User: How can a small helical binder grip a surface of exposed hydrophobic side chains, bare backbone and a few acidic groups? That is the problem at this site on ribonuclease VapC from Alphaproteobacteria.

Target: MIVDTSALVAIVTGEPGYERLLDAILVDADPAVPASCLLEAHMVIRSRFPPAMLETLDATVAGLRLRVVPFTEAQSALASAAFDRYGRGRHPARLNFGDCMAYAAAEAEGAPLLFVGEDFSRTDIVAAAQDSASG

Starting minibinder: NKRLVKLMIFGLVTLYRELFGEEDDNDEGLDEDEKIVKSIAKALKEKAKNFSYEEKDELLKTAAIIFKAIAEAL

Predicted structure:
């Protein structure tokens, strides 16, 4: 699976229901995080939480042994297409810059995306098994 | 190894909540090792009762090392 910034931040900050996200990653055969999502998570944590939570972020990524996915030229094309279909100002999903890069990483690998919130659920992305009661 | 990671993250999240958030005394659904980890986080919170924001932040910064070691011992 590909882990989106929203799921990673939810785990690190202990949002209600984070345990389900953590369990989904732990049972996955090849959990990965886009390099862009690591940067976005760092920026979110640095801006909104105590600085020590950056240590929790690092410990979480290392402990879960998340494979870091580089941003590639092929992903740039996929992210551009995702923005054209689902982007902020263009679609109710309102994908931002980071969302389009996470979408592209999951699409490029043919892997489901683990996320929280409503935005990705309004796209055709395959969601990881922990997020959907309706399927 | 999956259990170690789960306990370490649980400890870190629990300490963060104790130091900077609302206290949660509800132990429902916690296994014995999680109860131990939570009691350690509460003890650290009590010791840190009069800590400044910066002192609490410093404690949380070292907590990854602490809870990793505790998880390895359990």
């Amino acid at each position: 699976m590909i882990v989106d910034t929203s799921a990673l931040v939810a785990i690190v900050t202990g949002e209600p229901g984070y345990e389900r996200l953590l369990d989904a990653i732990l049972v996955d055969a090849d959990p990965a995080v886009p390099a862009s999502c690591l940067l976005e998570a760092h920026m979110v944590i640095r801006s909104r939480f105590p600085p020590a939570m950056l240590e929790t972020l690092d410990a979480t990524v290392a402990g879960l042994r998340l494979r870091v996915v580089p941003f590639t030229e092929a992903q740039s094309a996929l992210a551009s297409a995702a923005f054209d279909r689902y982007g902020r100002g263009r679609h109710p999903a309102r994908l931002n810059f980071g969302d389009c890069m996470a979408y592209a990483a999951a699409e490029a690998e043919g892997a489901p995306l683990l996320f929280v919130g409503e935005d990705f659920s309004r796209t055709d992305i395959v969601a990881a098994a922990q997020d959907s009661a309706s399927g | 190894n999956k259990r170690l990671v789960k306990l370490m993250i649980f400890g870190l999240v629990t300490l963060y909540r104790e130091l900077f958030g609302e206290e949660d005394d509800n132990d429902e659904g916690l296994d014995e090792d999680e109860k131990i980890v939570k009691s350690i986080a509460k003890a650290l919170k009590e010791k840190a009762k009069n800590f400044s924001y910066e002192e609490k932040d410093e404690l949380l910064k070292t907590a990854a090392i602490i809870f990793k070691a505790i998880a390895e011992a359990l």

Expert: The 74-residue binder lays its first and third helices against a mostly helical patch, covering nonpolar groups and adding a few polar contacts. All structures and binding changes here are computed, and none is confirmed by measurement.

User: Will changing the binder's tyrosine 53 to glutamine let it engage the target more strongly?

Expert: No, predicted binding is far weaker. Tyr53, in the third helix, rests on target Pro50, whereas glutamine finds no lasting partner, and binder Tyr16 also loses target Phe49. The proline probably favors a flat aromatic face. The starting design remains the incumbent, the best so far.

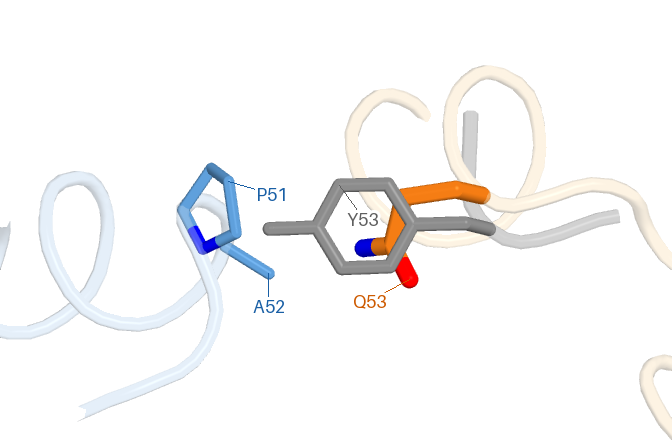
Tyrosine 53 to glutamine near target Pro51 and Ala52, with the old binder overlaid on the new pose, the old side chain gray, the new orange and target residues blue. Dashes in these pictures mark polar contacts in a single prediction; the text follows the consensus of the predictions, so the two can differ.

User: If we changed lysine 6 to arginine and leucine 60 to isoleucine, would binding suffer?

Expert: Yes, severely, the predictions say. In the first helix, Arg6 keeps the salt bridge to target Asp23 and contact with Leu26 but loses Leu22. In the third, Ile60 keeps target Ala52 but loses Met53. Either loss of hydrophobic cover could be responsible.

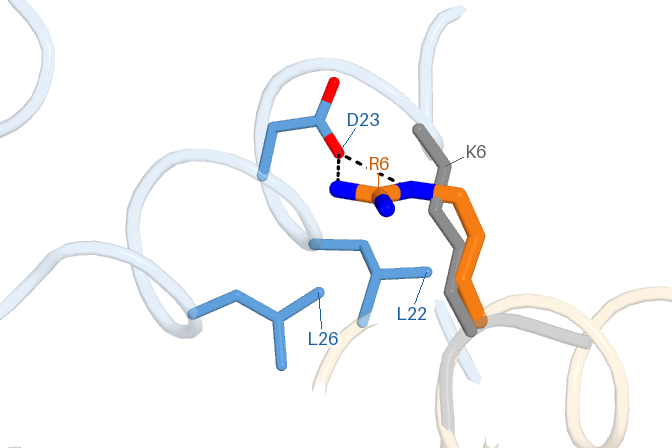
Lysine 6 to arginine beside target Leu22, Asp23 and Leu26.

User: In which direction does valine 13 to methionine push binding?

Expert: Sharply downward, as modelled. Val13, in the first helix, sits against target Gly14 and Tyr18, and the mutant cannot be placed reliably. A long side chain may not fit so near the target's backbone.

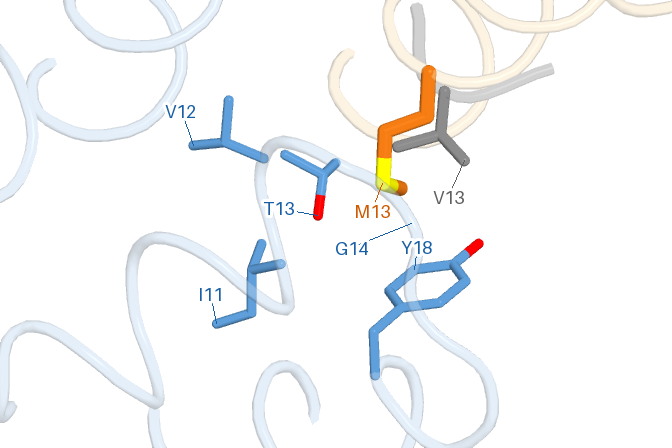
Valine 13 to methionine near target Ile11, Gly14 and Tyr18.

User: Will aspartate 57 to valine strengthen the grip?

Expert: No, it is expected to weaken greatly. Asp57, in the third helix, touches target Pro51 and Ala52 and hydrogen-bonds to the latter's backbone. Valine cannot make that bond, and its branched shape may fit poorly, though this mutant's bound arrangement is uncertain.

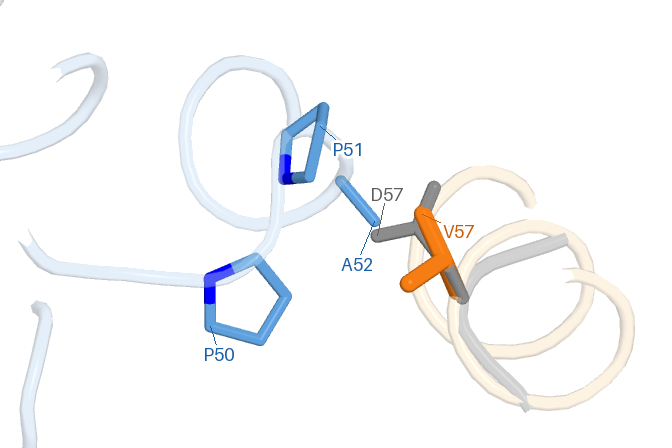
Aspartate 57 to valine, overlaid on the earlier pose, near target Pro50, Pro51 and Ala52.

User: Would lysine 61 to alanine hurt binding?

Expert: No, predicted binding actually improves, and this mutant becomes the incumbent. Lys61, in the third helix, lies against target Ala52 and Glu55, while alanine keeps only Ala52. Elsewhere, binder Val5 gains target Leu26, the backbone of binder Ala71 hydrogen-bonds to target Arg65, and binder Met8 loses target Ala59. Removing bulk may let the helix settle better.

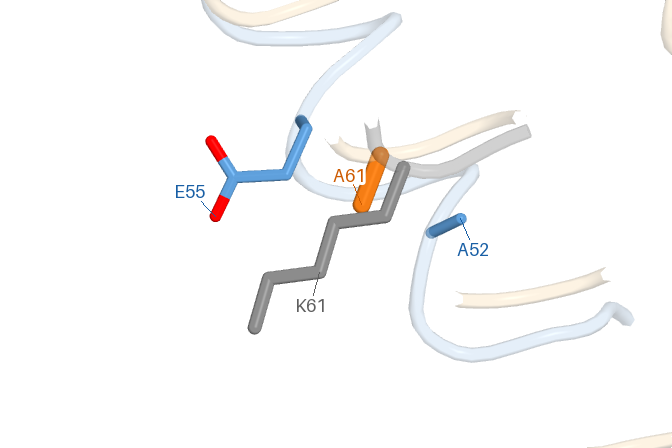
Lysine 61 to alanine beside target Ala52 and Glu55.

User: With Ala61 carried forward, which way does glutamate 28 to aspartate move binding?

Expert: Essentially nowhere in the predictions, so the incumbent stays. Neither acid in this binder loop holds on to the target. Binder Val5 loses target Leu26 at no apparent cost.

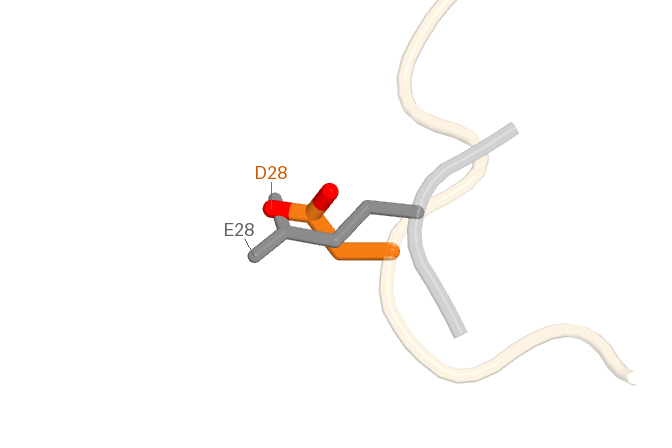
Glutamate 28 to aspartate, with no target residue close enough to draw.

User: Will tyrosine 16 to phenylalanine with phenylalanine 20 to tryptophan give tighter binding?

Expert: No, computed binding is much weaker. Both first-helix positions keep their target partners: Phe49, Pro50 and Met53 for position 16, and Pro50 for position 20. Among other shifts, binder Ala64 and Ile65 lose target Glu55. The missing hydroxyl or the larger ring could matter, but the contacts do not settle it.

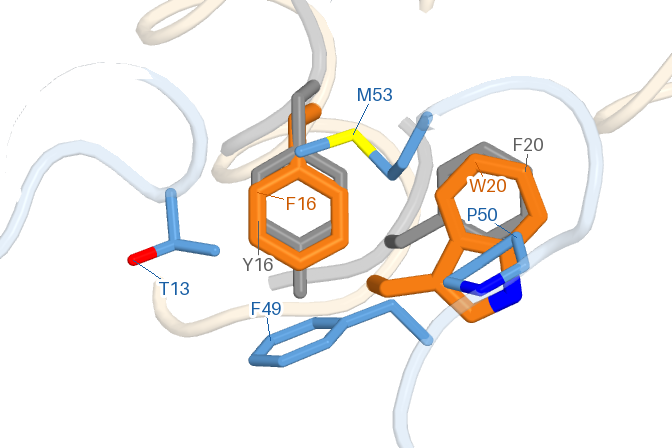
Tyrosine 16 to phenylalanine and phenylalanine 20 to tryptophan near target Thr13, Phe49, Pro50 and Met53.

User: If we changed lysine 68 to arginine, would binding suffer?

Expert: Yes, it is predicted to suffer. In the incumbent's third helix, Lys68 lies along target Asp58 and Ala59, while arginine makes no stable contact. Since the charge is unchanged, lysine's slimmer tip may be what suits this spot.

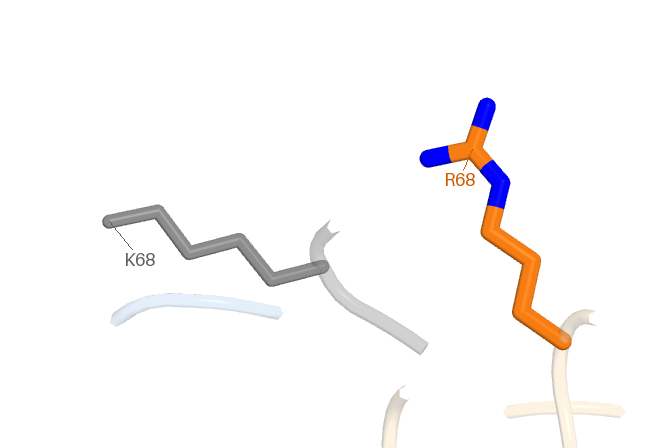
Lysine 68 to arginine, with the old binder overlaid on the new pose and no target residue close enough to draw.

User: Where does aspartate 57 to methionine send binding?

Expert: Modelled binding stays about level, so Asp57 is retained. Methionine gives up the hydrogen bond to target Ala52 but touches Pro50 as well as Pro51 and Ala52, while binder Tyr53 loses that Pro50 contact. A flexible nonpolar chain may repay the lost bond in a way valine cannot.

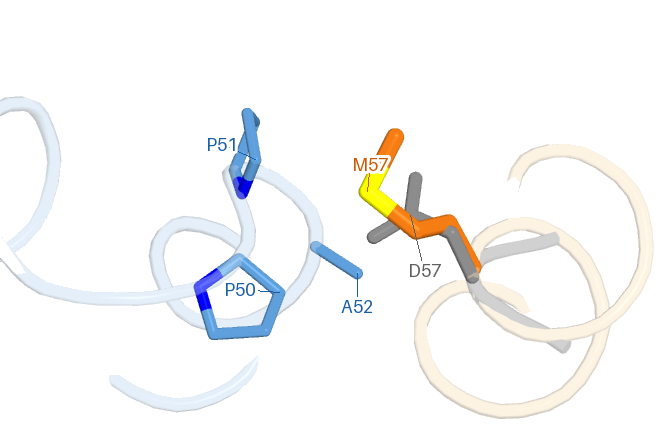
Aspartate 57 to methionine beside target Pro50, Pro51 and Ala52.

User: Will tyrosine 16 to threonine with alanine 64 to histidine engage the target more strongly?

Expert: No, far less strongly, by prediction. Thr16 keeps target Met53 but loses Phe49 and Pro50. In the third helix, His64 only grazes target Glu55, where alanine sits close, and binder Lys68 loses target Asp58. Both the missing ring and the added bulk are plausible causes.

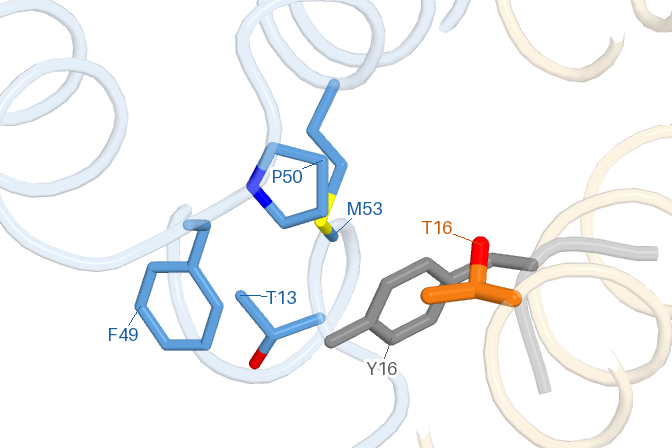
Tyrosine 16 to threonine near target Thr13, Phe49, Pro50 and Met53.

User: Would binding suffer from tyrosine 16 to arginine alone?

Expert: Yes, the expected loss is large. Arginine keeps target Met53 and hydrogen-bonds to the backbone of Thr13, but gives up Phe49 and Pro50. The binder's third helix also loses contacts with target Glu55 and Asp58. A new polar bond apparently cannot replace tyrosine's fit in this nonpolar cluster.

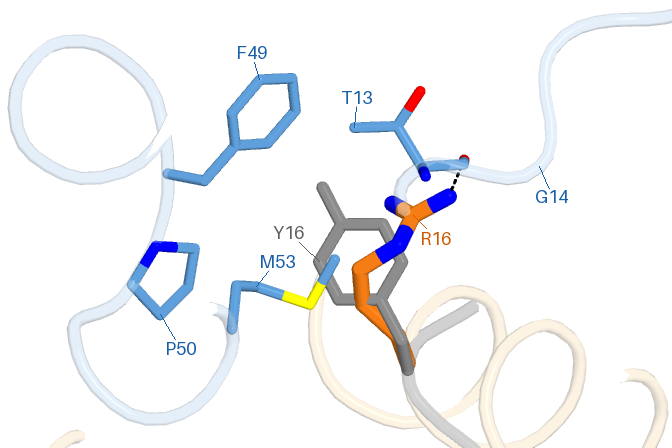
Tyrosine 16 to arginine near target Thr13, Phe49, Pro50 and Met53.

User: In which direction do valine 13 to isoleucine and arginine 17 to lysine push binding?

Expert: Upward in the predictions, making this mutant the incumbent. Ile13 keeps target Gly14 and Tyr18, adding a carbon while remaining branched near the backbone. One helical turn along, Lys17 preserves the hydrogen bond to the backbone of target Gly14 and now also rests against it. The pair may cover this patch more snugly, but neither substitution can be credited alone.

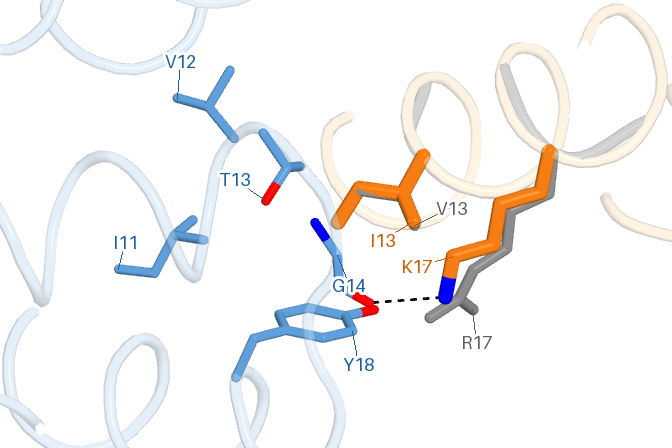
Valine 13 to isoleucine and arginine 17 to lysine near target Thr13, Gly14 and Tyr18.

User: With both carried forward, would leucine 60 to valine harm binding?

Expert: Yes, computed binding falls steeply. Either residue touches target Ala52, but farther along the helix, binder Ala64 and Ile65 lose target Glu55, and binder Phe67 loses target Ala59. Valine, like the earlier isoleucine here, branches next to the backbone and may seat this helix less well than leucine.

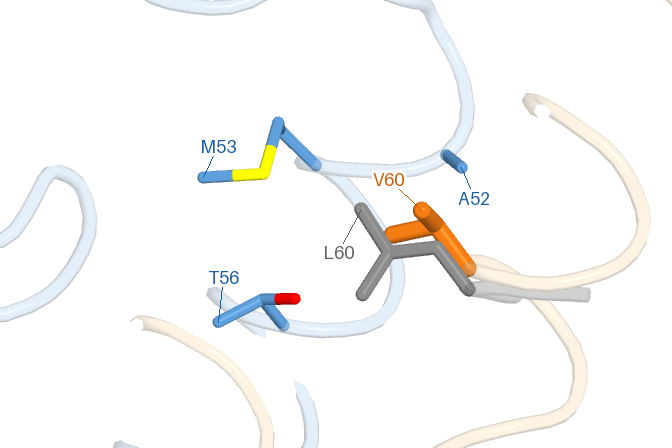
Leucine 60 to valine beside target Ala52, Met53 and Thr56.

User: If we changed lysine 2 to arginine and isoleucine 13 to arginine, would binding suffer?

Expert: Yes, heavily, as modelled. At the start of the first helix, Arg2 still touches target Leu26 but loses the hydrogen bond to its backbone. Arg13 leaves target Tyr18 and bonds to the backbone of Gly14, which binder Lys17 no longer contacts. As with methionine, length at position 13 may be the trouble, although Arg2 could share the blame.

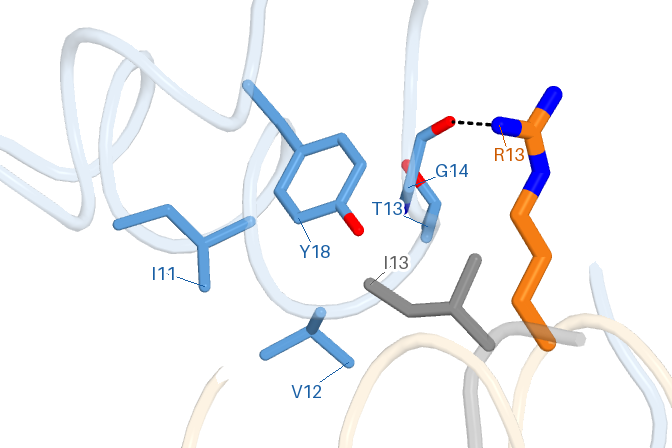
Isoleucine 13 to arginine near target Ile11, Gly14 and Tyr18.

User: Which way do isoleucine 36 to glutamate and lysine 47 to alanine take binding?

Expert: Predicted binding roughly stays put, and the incumbent stands. Both positions lie in the binder's second helix, without lasting target contact before or after.

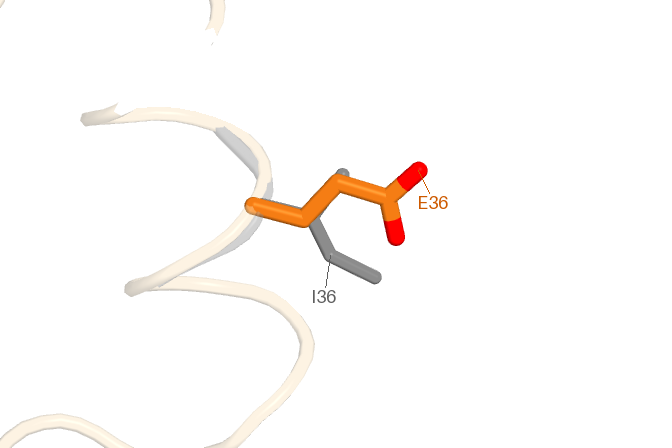
Isoleucine 36 to glutamate, with no target residue close enough to draw.

User: Will valine 5 to serine with isoleucine 9 to phenylalanine make the binder hold more firmly?

Expert: No, its expected hold is far weaker. In the incumbent's first helix, Val5 meets target Gly63, and Ile9 spans target Leu22 and Leu64. The mutant has no trustworthy bound structure. Serine may remove useful nonpolar surface, and phenylalanine may crowd the leucines.

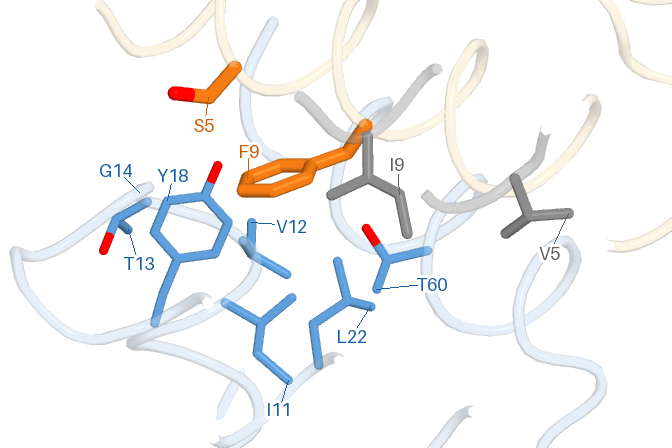
Isoleucine 9 to phenylalanine and valine 5 to serine near target Ile11, Tyr18, Leu22 and Thr60.

User: Would leucine 74 to glutamine cost any binding?

Expert: No, it is predicted to hold about steady, so the incumbent remains. Either residue at the binder's tail only brushes target Arg65, which probably makes polarity here unimportant.

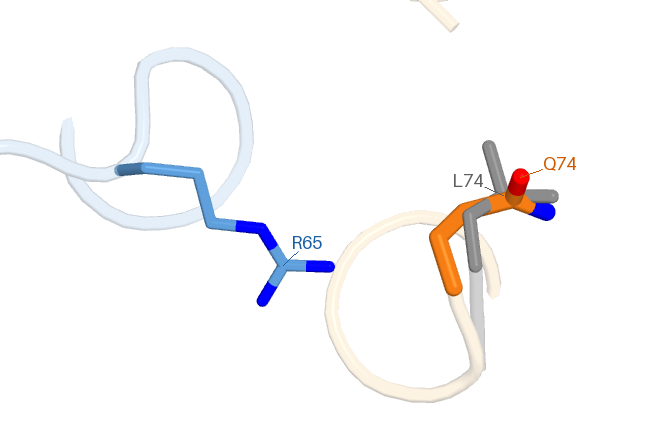
Leucine 74 to glutamine beside target Arg65.

User: Which design comes out best overall?

Expert: The one combining lysine 61 to alanine, valine 13 to isoleucine and arginine 17 to lysine. It is predicted to bind far better than the start, with a confidently modelled interface.

Final design: NKRLVKLMIFGLITLYKELFGEEDDNDEGLDEDEKIVKSIAKALKEKAKNFSYEEKDELLATAAIIFKAIAEAL

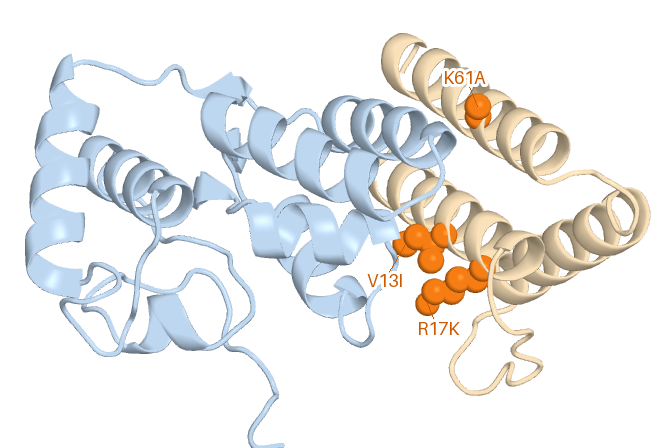
The whole final complex, with the target pale blue, the binder pale orange and side chains that differ from the start as orange spheres.

User: What does this target want from a binder?

Expert: Along the first helix, the predictions favor compact, branched hydrophobic residues: Val5 against target Gly63, Ile9 against target Leu22 and Leu64, and Ile13 against target Gly14 and Tyr18. Binder Tyr16, Phe20 and Tyr53 supply aromatic faces around target Pro50. Binder Lys6 pairs with target Asp23, while the binder's Lys2 and Lys17 reach exposed target backbone.

Along the third helix, they favor aspartate or methionine at 57, leucine at 60, a small alanine at 61, and Lys68, which forms a salt bridge with target Asp58.

They disfavor long side chains at 13, loss of the ring at 16 or 53, valine at 57 or 60, and arginine at 68. Warnings about positions 2, 5, 6, 9, 20 and 64 are less certain because they rest on paired substitutions. The changes tried in the loop, second helix and tail offer no predicted gain.